Target, a GST N-terminal domain-containing protein from Aphanomyces astaci: MTFPALKVTYFDMAGRAETVRLALTIGGVPFEDQRLQREQWAALKPSLPFRQLPALTVDGHVLCQSHAIARYAGSLAGLYPTENRLDACRVDEITDFCEDFMQKATPSFREADPAKKKAMRSGFMDDIPTTICDHYTKIMTIYNAVAAHPKVAAWNEAHKK

Starting binder, a 90-residue miniprotein: MKELFEKLKNKEDFKKFMDKLFDKVDKKSEDDDDFEFDPIDALEYGKSIATLYVMLKIAQGKKIDESDIRAAAFALMFAMFNYLVFKEFK

Computed backbone of the complex, before any changes:
């Protein structure tokens, strides 16, 4: 059984494309890693379904939404548990929680007014339990388990800047 | 690093430390056109790590427990902290 023709389209950065890229890489699924410059993106944007990146092209069908295409890529890679609803939910709940946190955190990095920026950051930091510091060893185990995967390590080395 | 995190169990000290890290990130972003660190990209990477960890553990036939969920859920914040600290020392 061969894989479909796959192309991941994004910028030359990890960003929202990295889960897709790493899932395919871990699974040994071949794909074209298309990394656009700003000018190329400006030309491409009008042709995309939602005028957004990343995009995953599957045998010519353009799919969007980073979490959706990450699940699709994970399914091809044997990583996303399509046969177990509870396990699938465990994956999705982590992804969705991280996105909720990011939606609270990222506007502050674009805010120019120092007082407003500080208020935004104070707001979301109130939701972070200080007990996270008790989990340092577990967090490092999590980080290293992914980064130490042979295919991920090779990927990271090849794209080290 | 581990010792630093253990010192920051007090909520006020934790917030002060995080405020200083955010200020450092803001200053570097403003002052350095070649600044390679993007705090949003670091958070996205943390999300990737958390998501892939859960996928890998399930694919290995292992169960996800509450300790995994809690640690993975905050891995993205830790990714930003580590990225800032390690990038500055490279």
């Amino acid at each position: 059984m061969t894989f479909p023709a796959l192309k991941v389209t994004y910028f030359d950065m990890a960003g929202r494309a990295e889960t897709v890229r790493l899932a395919l890489t871990i699974g040994g699924v071949p794909f074209e890693d298309q990394r656009l410059q700003r000018e190329q993106w400006a030309a491409l944007k009008p042709s995309l379904p939602f005028r957004q990146l990343p995009a995953l092209t599957v045998d010519g069908h353009v799919l969007c939404q980073s979490h959706a295409i990450a699940r699709y890529a994970g399914s091809l890679a044997g990583l996303y548990p399509t046969e177990n609803r509870l396990d699938a939910c465990r994956v999705d709940e982590i992804t969705d929680f991280c996105e909720d946190f990011m939606q609270k955190a990222t506007p502050s990095f674009r805010e120019a007014d120092p007082a407003k920026k500080k208020a935004m950051r104070s707001g979301f930091m109130d939701d972070i339990p200080t007990t996270i510091c008790d989990h340092y060893t577990k967090i490092m185990t999590i980080y290293n388990a992914v980064a130490a995967h042979p295919k991920v390590a090779a990927w990271n080395e090849a794209h080290k800047k | 690093m581990k010792e630093l995190f253990e010192k920051l169990k007090n909520k006020e000290d934790f917030k002060k430390f995080m405020d200083k890290l955010f200020d450092k990130v803001d200053k570097k972003s403003e002052d350095d056109d070649d600044f390679e660190f993007d705090p949003i990209d670091a958070l996205e990477y943390g999300k990737s790590i958390a998501t892939l960890y859960v996928m890998l553990k399930i694919a290995q036939g292992k169960k996800i427990d509450e300790s995994d969920i809690r640690a993975a859920a905050f891995a993205l914040m830790f990714a930003m902290f580590n990225y800032l600290v390690f990038k500055e020392f490279k």

The site was a broad, mostly helical surface. Binder helix 3 ran from target F109 and M102 past T19 to L79, while helix 4 lay against target F97, F101, I128 and Y136. Helix 2 met target M125 and the basic pair K117 and R121.

All structures and binding outcomes here were computed, not measured. Each mutant was built on, and compared with, the best design so far, called the reference. Mutated positions always belong to the binder.

## Mutant 1

P39→A, L76→Q and M77→A on the binder left predicted binding about level with the reference. A39 still touched target F109, and Q76 stayed against target C98 and F101 while adding a hydrogen bond to the C98 backbone. A77 lost target F101 and scarcely reached I128, a loss the new bond may have offset. The starting design remained the reference.

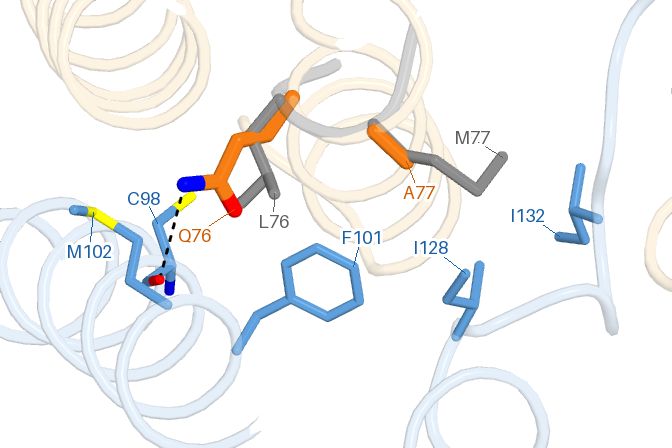
L76→Q and M77→A near target C98, F101 and I128, with old side chains gray, new ones orange and target residues blue. Only one of the repeated predictions is pictured each time, with dashes for its possible hydrogen bonds; the discussion ignores those that don't recur across predictions.

## Mutant 2

With K47→A, L52→Q and Y53→W applied, predicted binding was reduced. A47 gave up the salt bridge to target E99 and the hydrogen bond to H67. Q52 bonded to the target T19 backbone but placed an amide among nonpolar L22, A23 and I26, probably at a cost in desolvation. W53 exchanged target A145 for V146. None was kept.

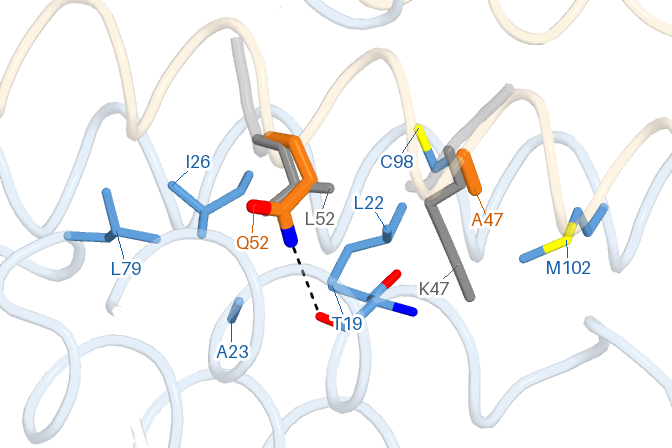
L52→Q and K47→A with target T19, L22, A23, I26, C98 and M102.

## Mutant 3

With F14→V, I40→V and L76→Y, the binder was expected to bind much as before. V14 no longer reached target I128, V40 still met T106, and Y76 covered target C98 and F101 as leucine had. Position 76 seemed to have room for a ring, but the reference stood.

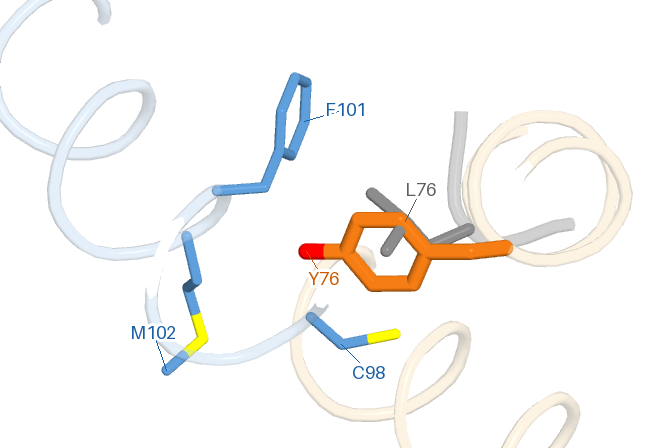
L76→Y beside target C98, F101 and M102.

## Mutant 4

Introducing I40→F, L52→Y and A73→V lowered predicted binding sharply. No reliable pose emerged, so the new contacts were unknown. The original residues had rested on target T106, the T19/L22/A23 patch and F97, respectively. Every replacement was larger, making crowding plausible but unproven. The mutant was discarded.

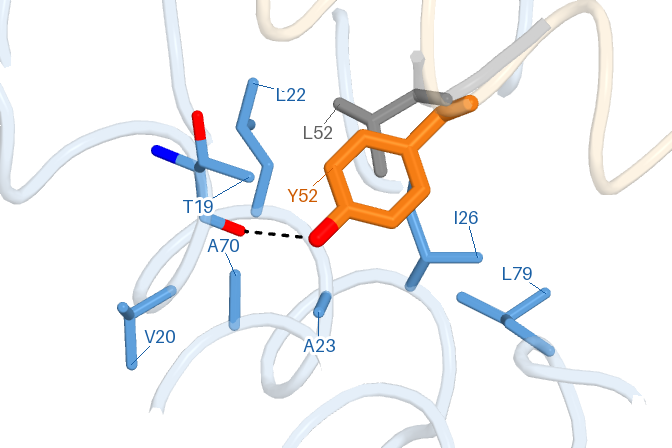
L52→Y among target T19, L22, A23 and I26.

## Mutant 5

K2→H, K11→R and S67→L left modelled binding essentially flat. H2 left target Y136, whereas L67 gained contact with target H135 and K138. R11 kept the hydrogen bond to the target I128 backbone and traded that to D126 for one to M125. Either long, basic side chain could apparently serve these carbonyls. The reference was unchanged.

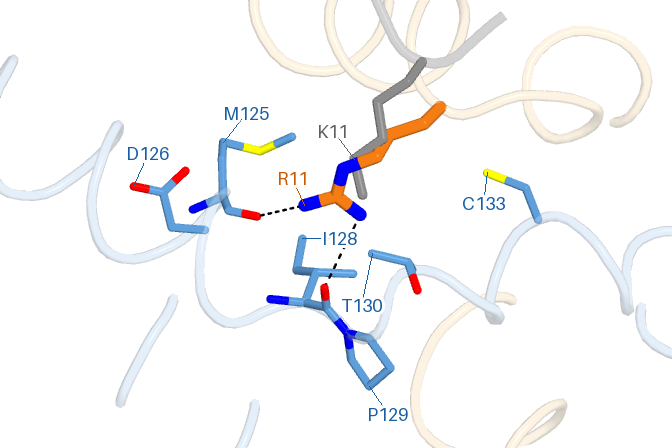
K11→R near target M125, D126, I128 and T130, with the old binder laid onto the new pose.

## Mutant 6

With D26→E, K57→Y and I69→E in place, computed binding weakened. E26 preserved the salt bridges to target K117 and R121, and Y57 replaced an unfavorable approach to target K138 with packing on I142 and A145. E69, however, lost isoleucine's hold on target R90 and I94. The pose also shifted, obscuring the cause, and the mutations were dropped.

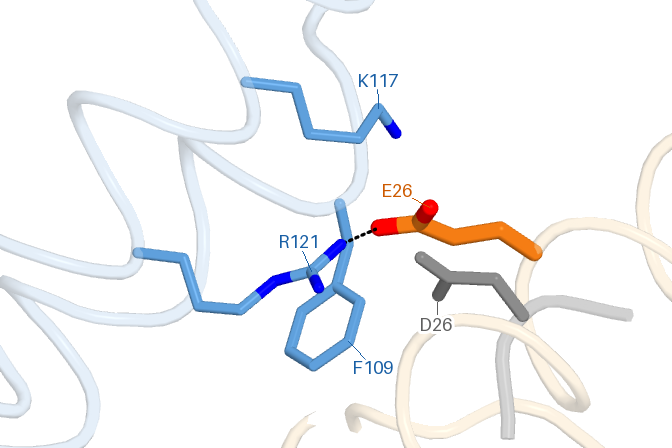
D26→E with target F109, K117 and R121.

## Mutant 7

With F22→V, Y53→G and F78→D, the binder was predicted to bind less avidly. F22 had spanned target F109, R121, F124 and M125; valine reached only R121. G53 hardly touched the target, and D78 abandoned target Y136, I139 and M140. Stripping these aromatic rings probably left too little nonpolar surface buried. None was retained.

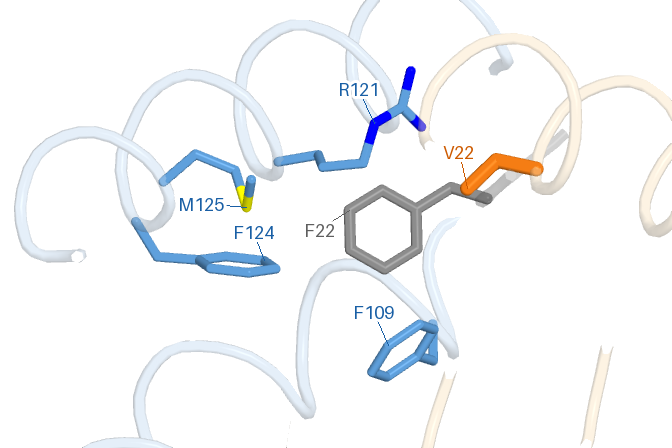
F22→V facing target F109, R121, F124 and M125.

## Mutant 8

Introducing L8→E, F14→S and K90→W left predicted binding intact. E8 settled against target C133, and S14 replaced packing on target I128 with a hydrogen bond to the I132 backbone. Neither residue at binder position 90 made a lasting contact. The ring at 14 again seemed dispensable, and the reference stayed.

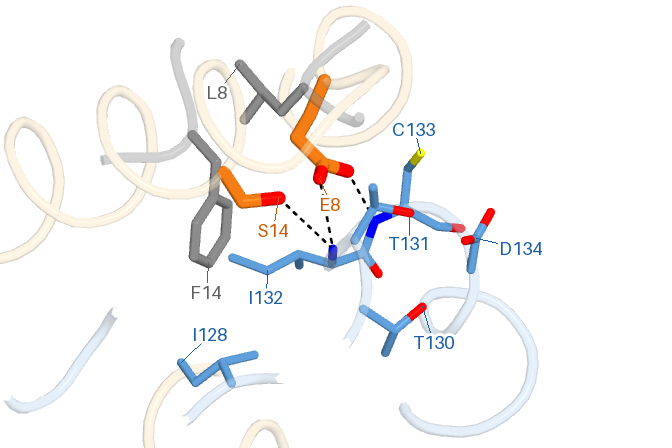
F14→S and L8→E near target I128, I132 and C133.

## Mutant 9

F74→L, L76→Q and M77→I raised predicted binding over the reference. L74 released target F97, kept P129 and I132, and gained H135 and I139. I77 added target I132 to F101 and I128, while Q76 again bonded to the target C98 backbone. Branched aliphatic side chains may have fitted this hydrophobic surface better, though no mutation was tested alone. This mutant became the reference.

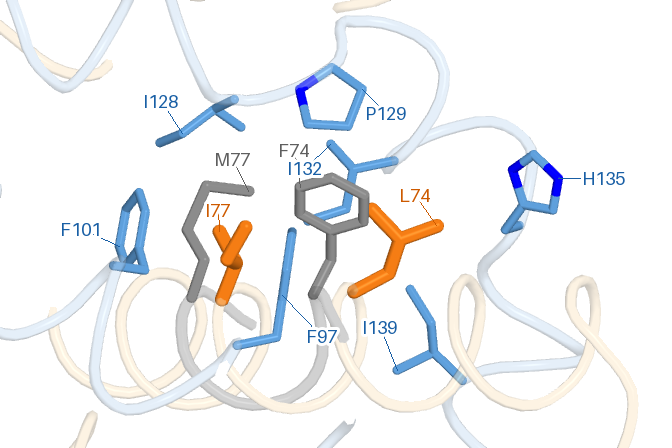
F74→L and M77→I among target F97, F101, I128, I132, H135 and I139.

## Mutant 10

With K47→Q, S48→A and I69→K applied, modelled binding was maintained. K47 had paired with target E99 but sat near the like charge of R16. Neutral Q47 avoided that repulsion and hydrogen-bonded to target H67, E99 and the T95 backbone. A48 touched target T19 without serine's hydrogen bonds. K69 formed a salt bridge with target E93 but lost R90 and I94. Gains and losses may have cancelled, and the set was not kept.

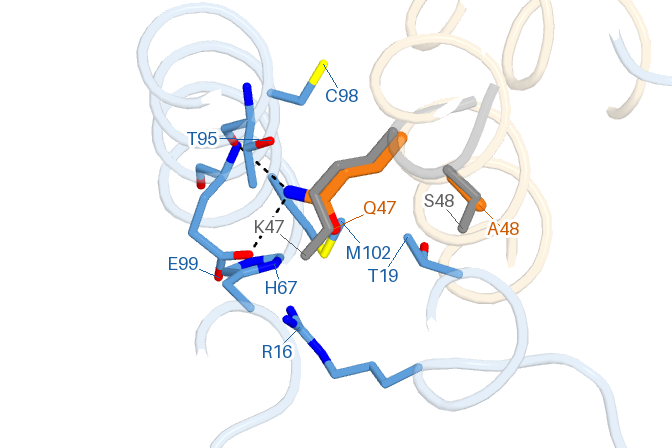
K47→Q and S48→A with target R16, T19, H67, T95 and E99.

## Mutant 11

With F5→Y, L8→D and Q76→E, the binder was expected to hold the target less tightly. Y5 lost contact with target C133 and Y136, and D8 made no stable contact. E76 lay on target C98 and F101 without the backbone hydrogen bond, since a carboxylate cannot donate one. Leucine and tyrosine had been tolerated there, so charge was a likelier liability than the missing bond. The reference stood.

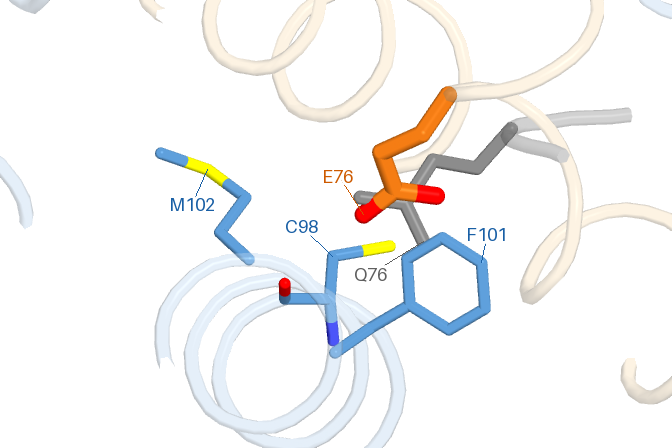
Q76→E beside target C98, F101 and M102.

## Mutant 12

Introducing Y45→Q, V54→A and I64→P lowered predicted binding. Y45 had only brushed the target, and Q45 made no steady contact. A54 retained target V91 but lost R90 and I94, and P64 also let go of R90. Thinner packing around that arginine was a plausible cause. The mutations were set aside.

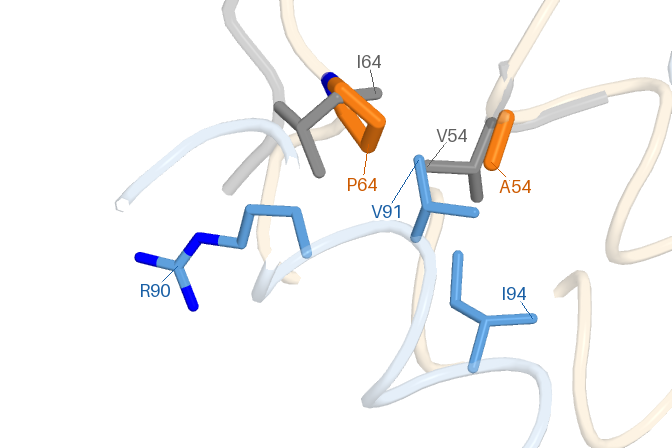
V54→A and I64→P near target R90, V91 and I94.

## Mutant 13

K47→Q, S48→A and R70→H improved computed binding relative to the reference. Q47 again bonded to target E99 and the T95 backbone, and A48 rested on T19. R70 had made no lasting contact, whereas H70 lay against target P129 and hydrogen-bonded to T131. Mutant 10 had shared the first two mutations, so the difference probably came from gaining H70, keeping I69, or both. All three were carried into the new reference.

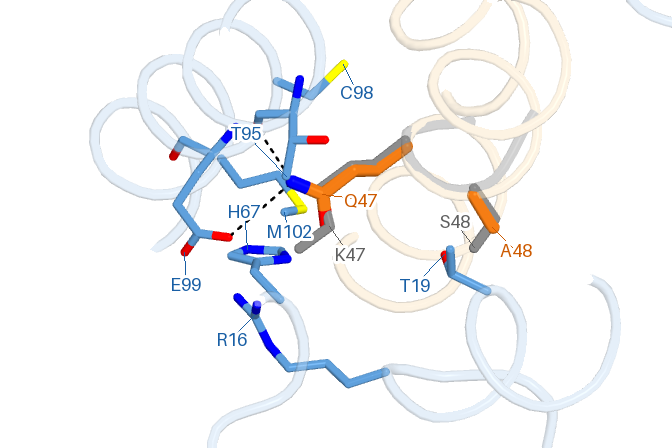
K47→Q and S48→A among target T19, T95, C98, E99 and M102.

## Mutant 14

With F14→L, L43→F and I69→L applied, predicted binding held steady. L14 only grazed target I128 and I132. F43 kept target F101 and M102 and exchanged F109 for A105 and T106, while L69 kept target I94 and F97 but lost R90 and E93. These hydrophobic swaps appeared to be tolerated, and the reference was retained.

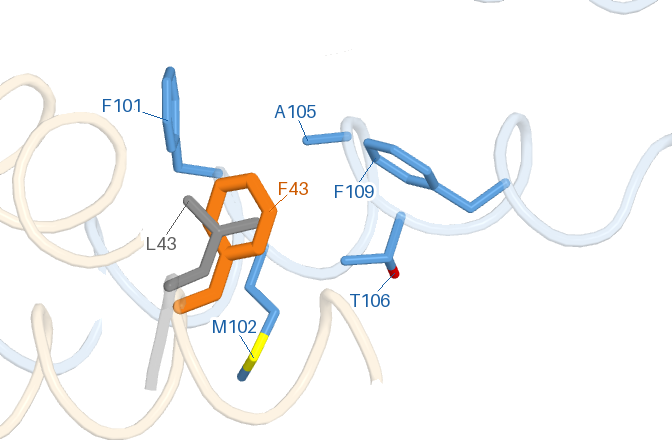
L43→F with target F101, M102, A105, T106 and F109.

## Mutant 15

With F22→L, Q47→L and D65→T, the binder was modelled as binding less avidly. Binder L22 lost target F124, and T65 lost a marginal contact with target R90. L47 lay against target H67, C98 and E99 but could not hydrogen-bond to them. As with alanine earlier, a nonpolar side chain seemed ill suited to this polar spot. None was adopted.

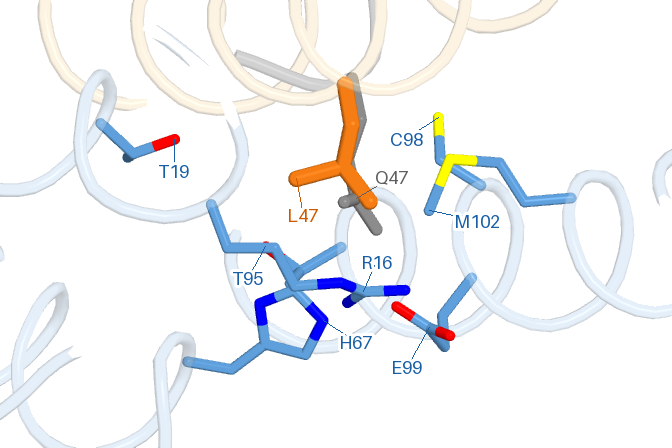
Q47→L near target H67, T95, C98 and E99.

## Mutant 16

Introducing L43→I, I58→V and F78→I cut predicted binding severely. I43 and V58 kept their predecessors' partners: target F101, M102 and F109 for the first, P81 and D87 for the second. I78 held only target I139, losing Y136, M140 and Y143. The missing ring was the most visible defect, though perhaps not the only one. The mutant was discarded.

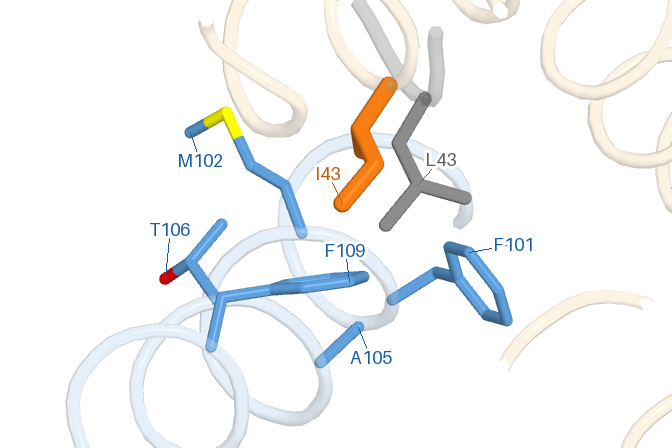
L43→I beside target F101, M102 and F109.

## Mutant 17

L43→I, I64→D and D68→E left predicted binding far below the reference. I43 lost target F101 and F109, meeting M102 and T106 instead. D64 left target R90, and E68 touched target K138 without the former salt bridge. Isoleucine at 43 had now accompanied two large losses, while phenylalanine had been tolerated, hinting that β-branching suited this helical position poorly. The reference was unchanged.

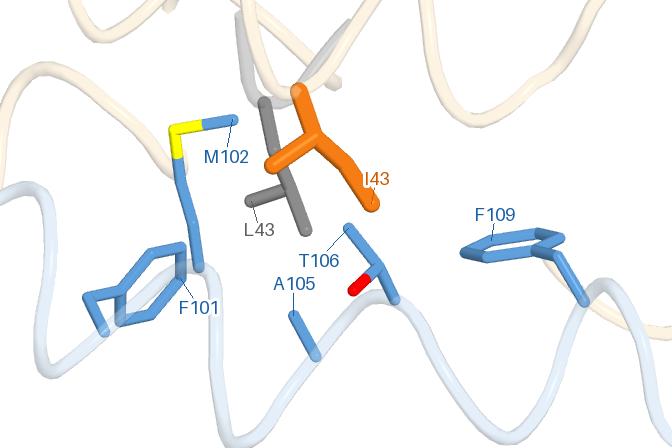
L43→I with target F101, M102, T106 and F109.

## The final design

Mutant 13 was the best overall, with a confidently modelled interface and far better predicted binding than the start. It carried K47→Q, S48→A, R70→H, F74→L, L76→Q and M77→I.

Final binder: MKELFEKLKNKEDFKKFMDKLFDKVDKKSEDDDDFEFDPIDALEYGQAIATLYVMLKIAQGKKIDESDIHAAALAQIFAMFNYLVFKEFK

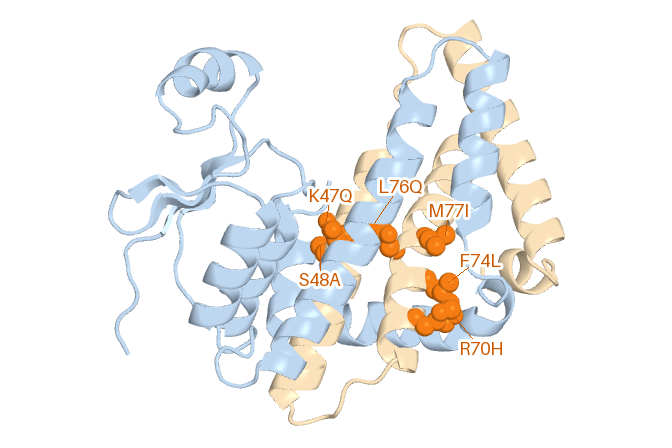
The final complex, with the target pale blue, the binder pale orange and side chains that differ from the start as orange spheres.

## What the target wanted

The predictions favored a broad hydrophobic interface, although grouped mutations made each assignment an inference. Binder F22 covered target F109 and F124, and F78 covered target Y136, I139, M140 and Y143. Leucine suited position 52, against target L22 and A23, and position 43, against target F101 and M102. Binder L74 and I77 fitted around target I132, while V54, I64 and I69 supplied nonpolar packing around target R90 and I94.

The favored polar groups had specific partners: binder Q47 with target E99 and T95, H70 with target T131, and Q76 with the target C98 backbone. Binder D26, E44 and D68 complemented the target's K117/R121 pair, R16 and K138, respectively. Position 14 tolerated considerable variation.

The predictions argued against removing the rings at 22 and 78, putting polar or bulkier residues at 52, and trimming the packing at 54 and 64. They also disfavored β-branching at 43, a nonpolar residue at 47, and acidic side chains at 69 or 76.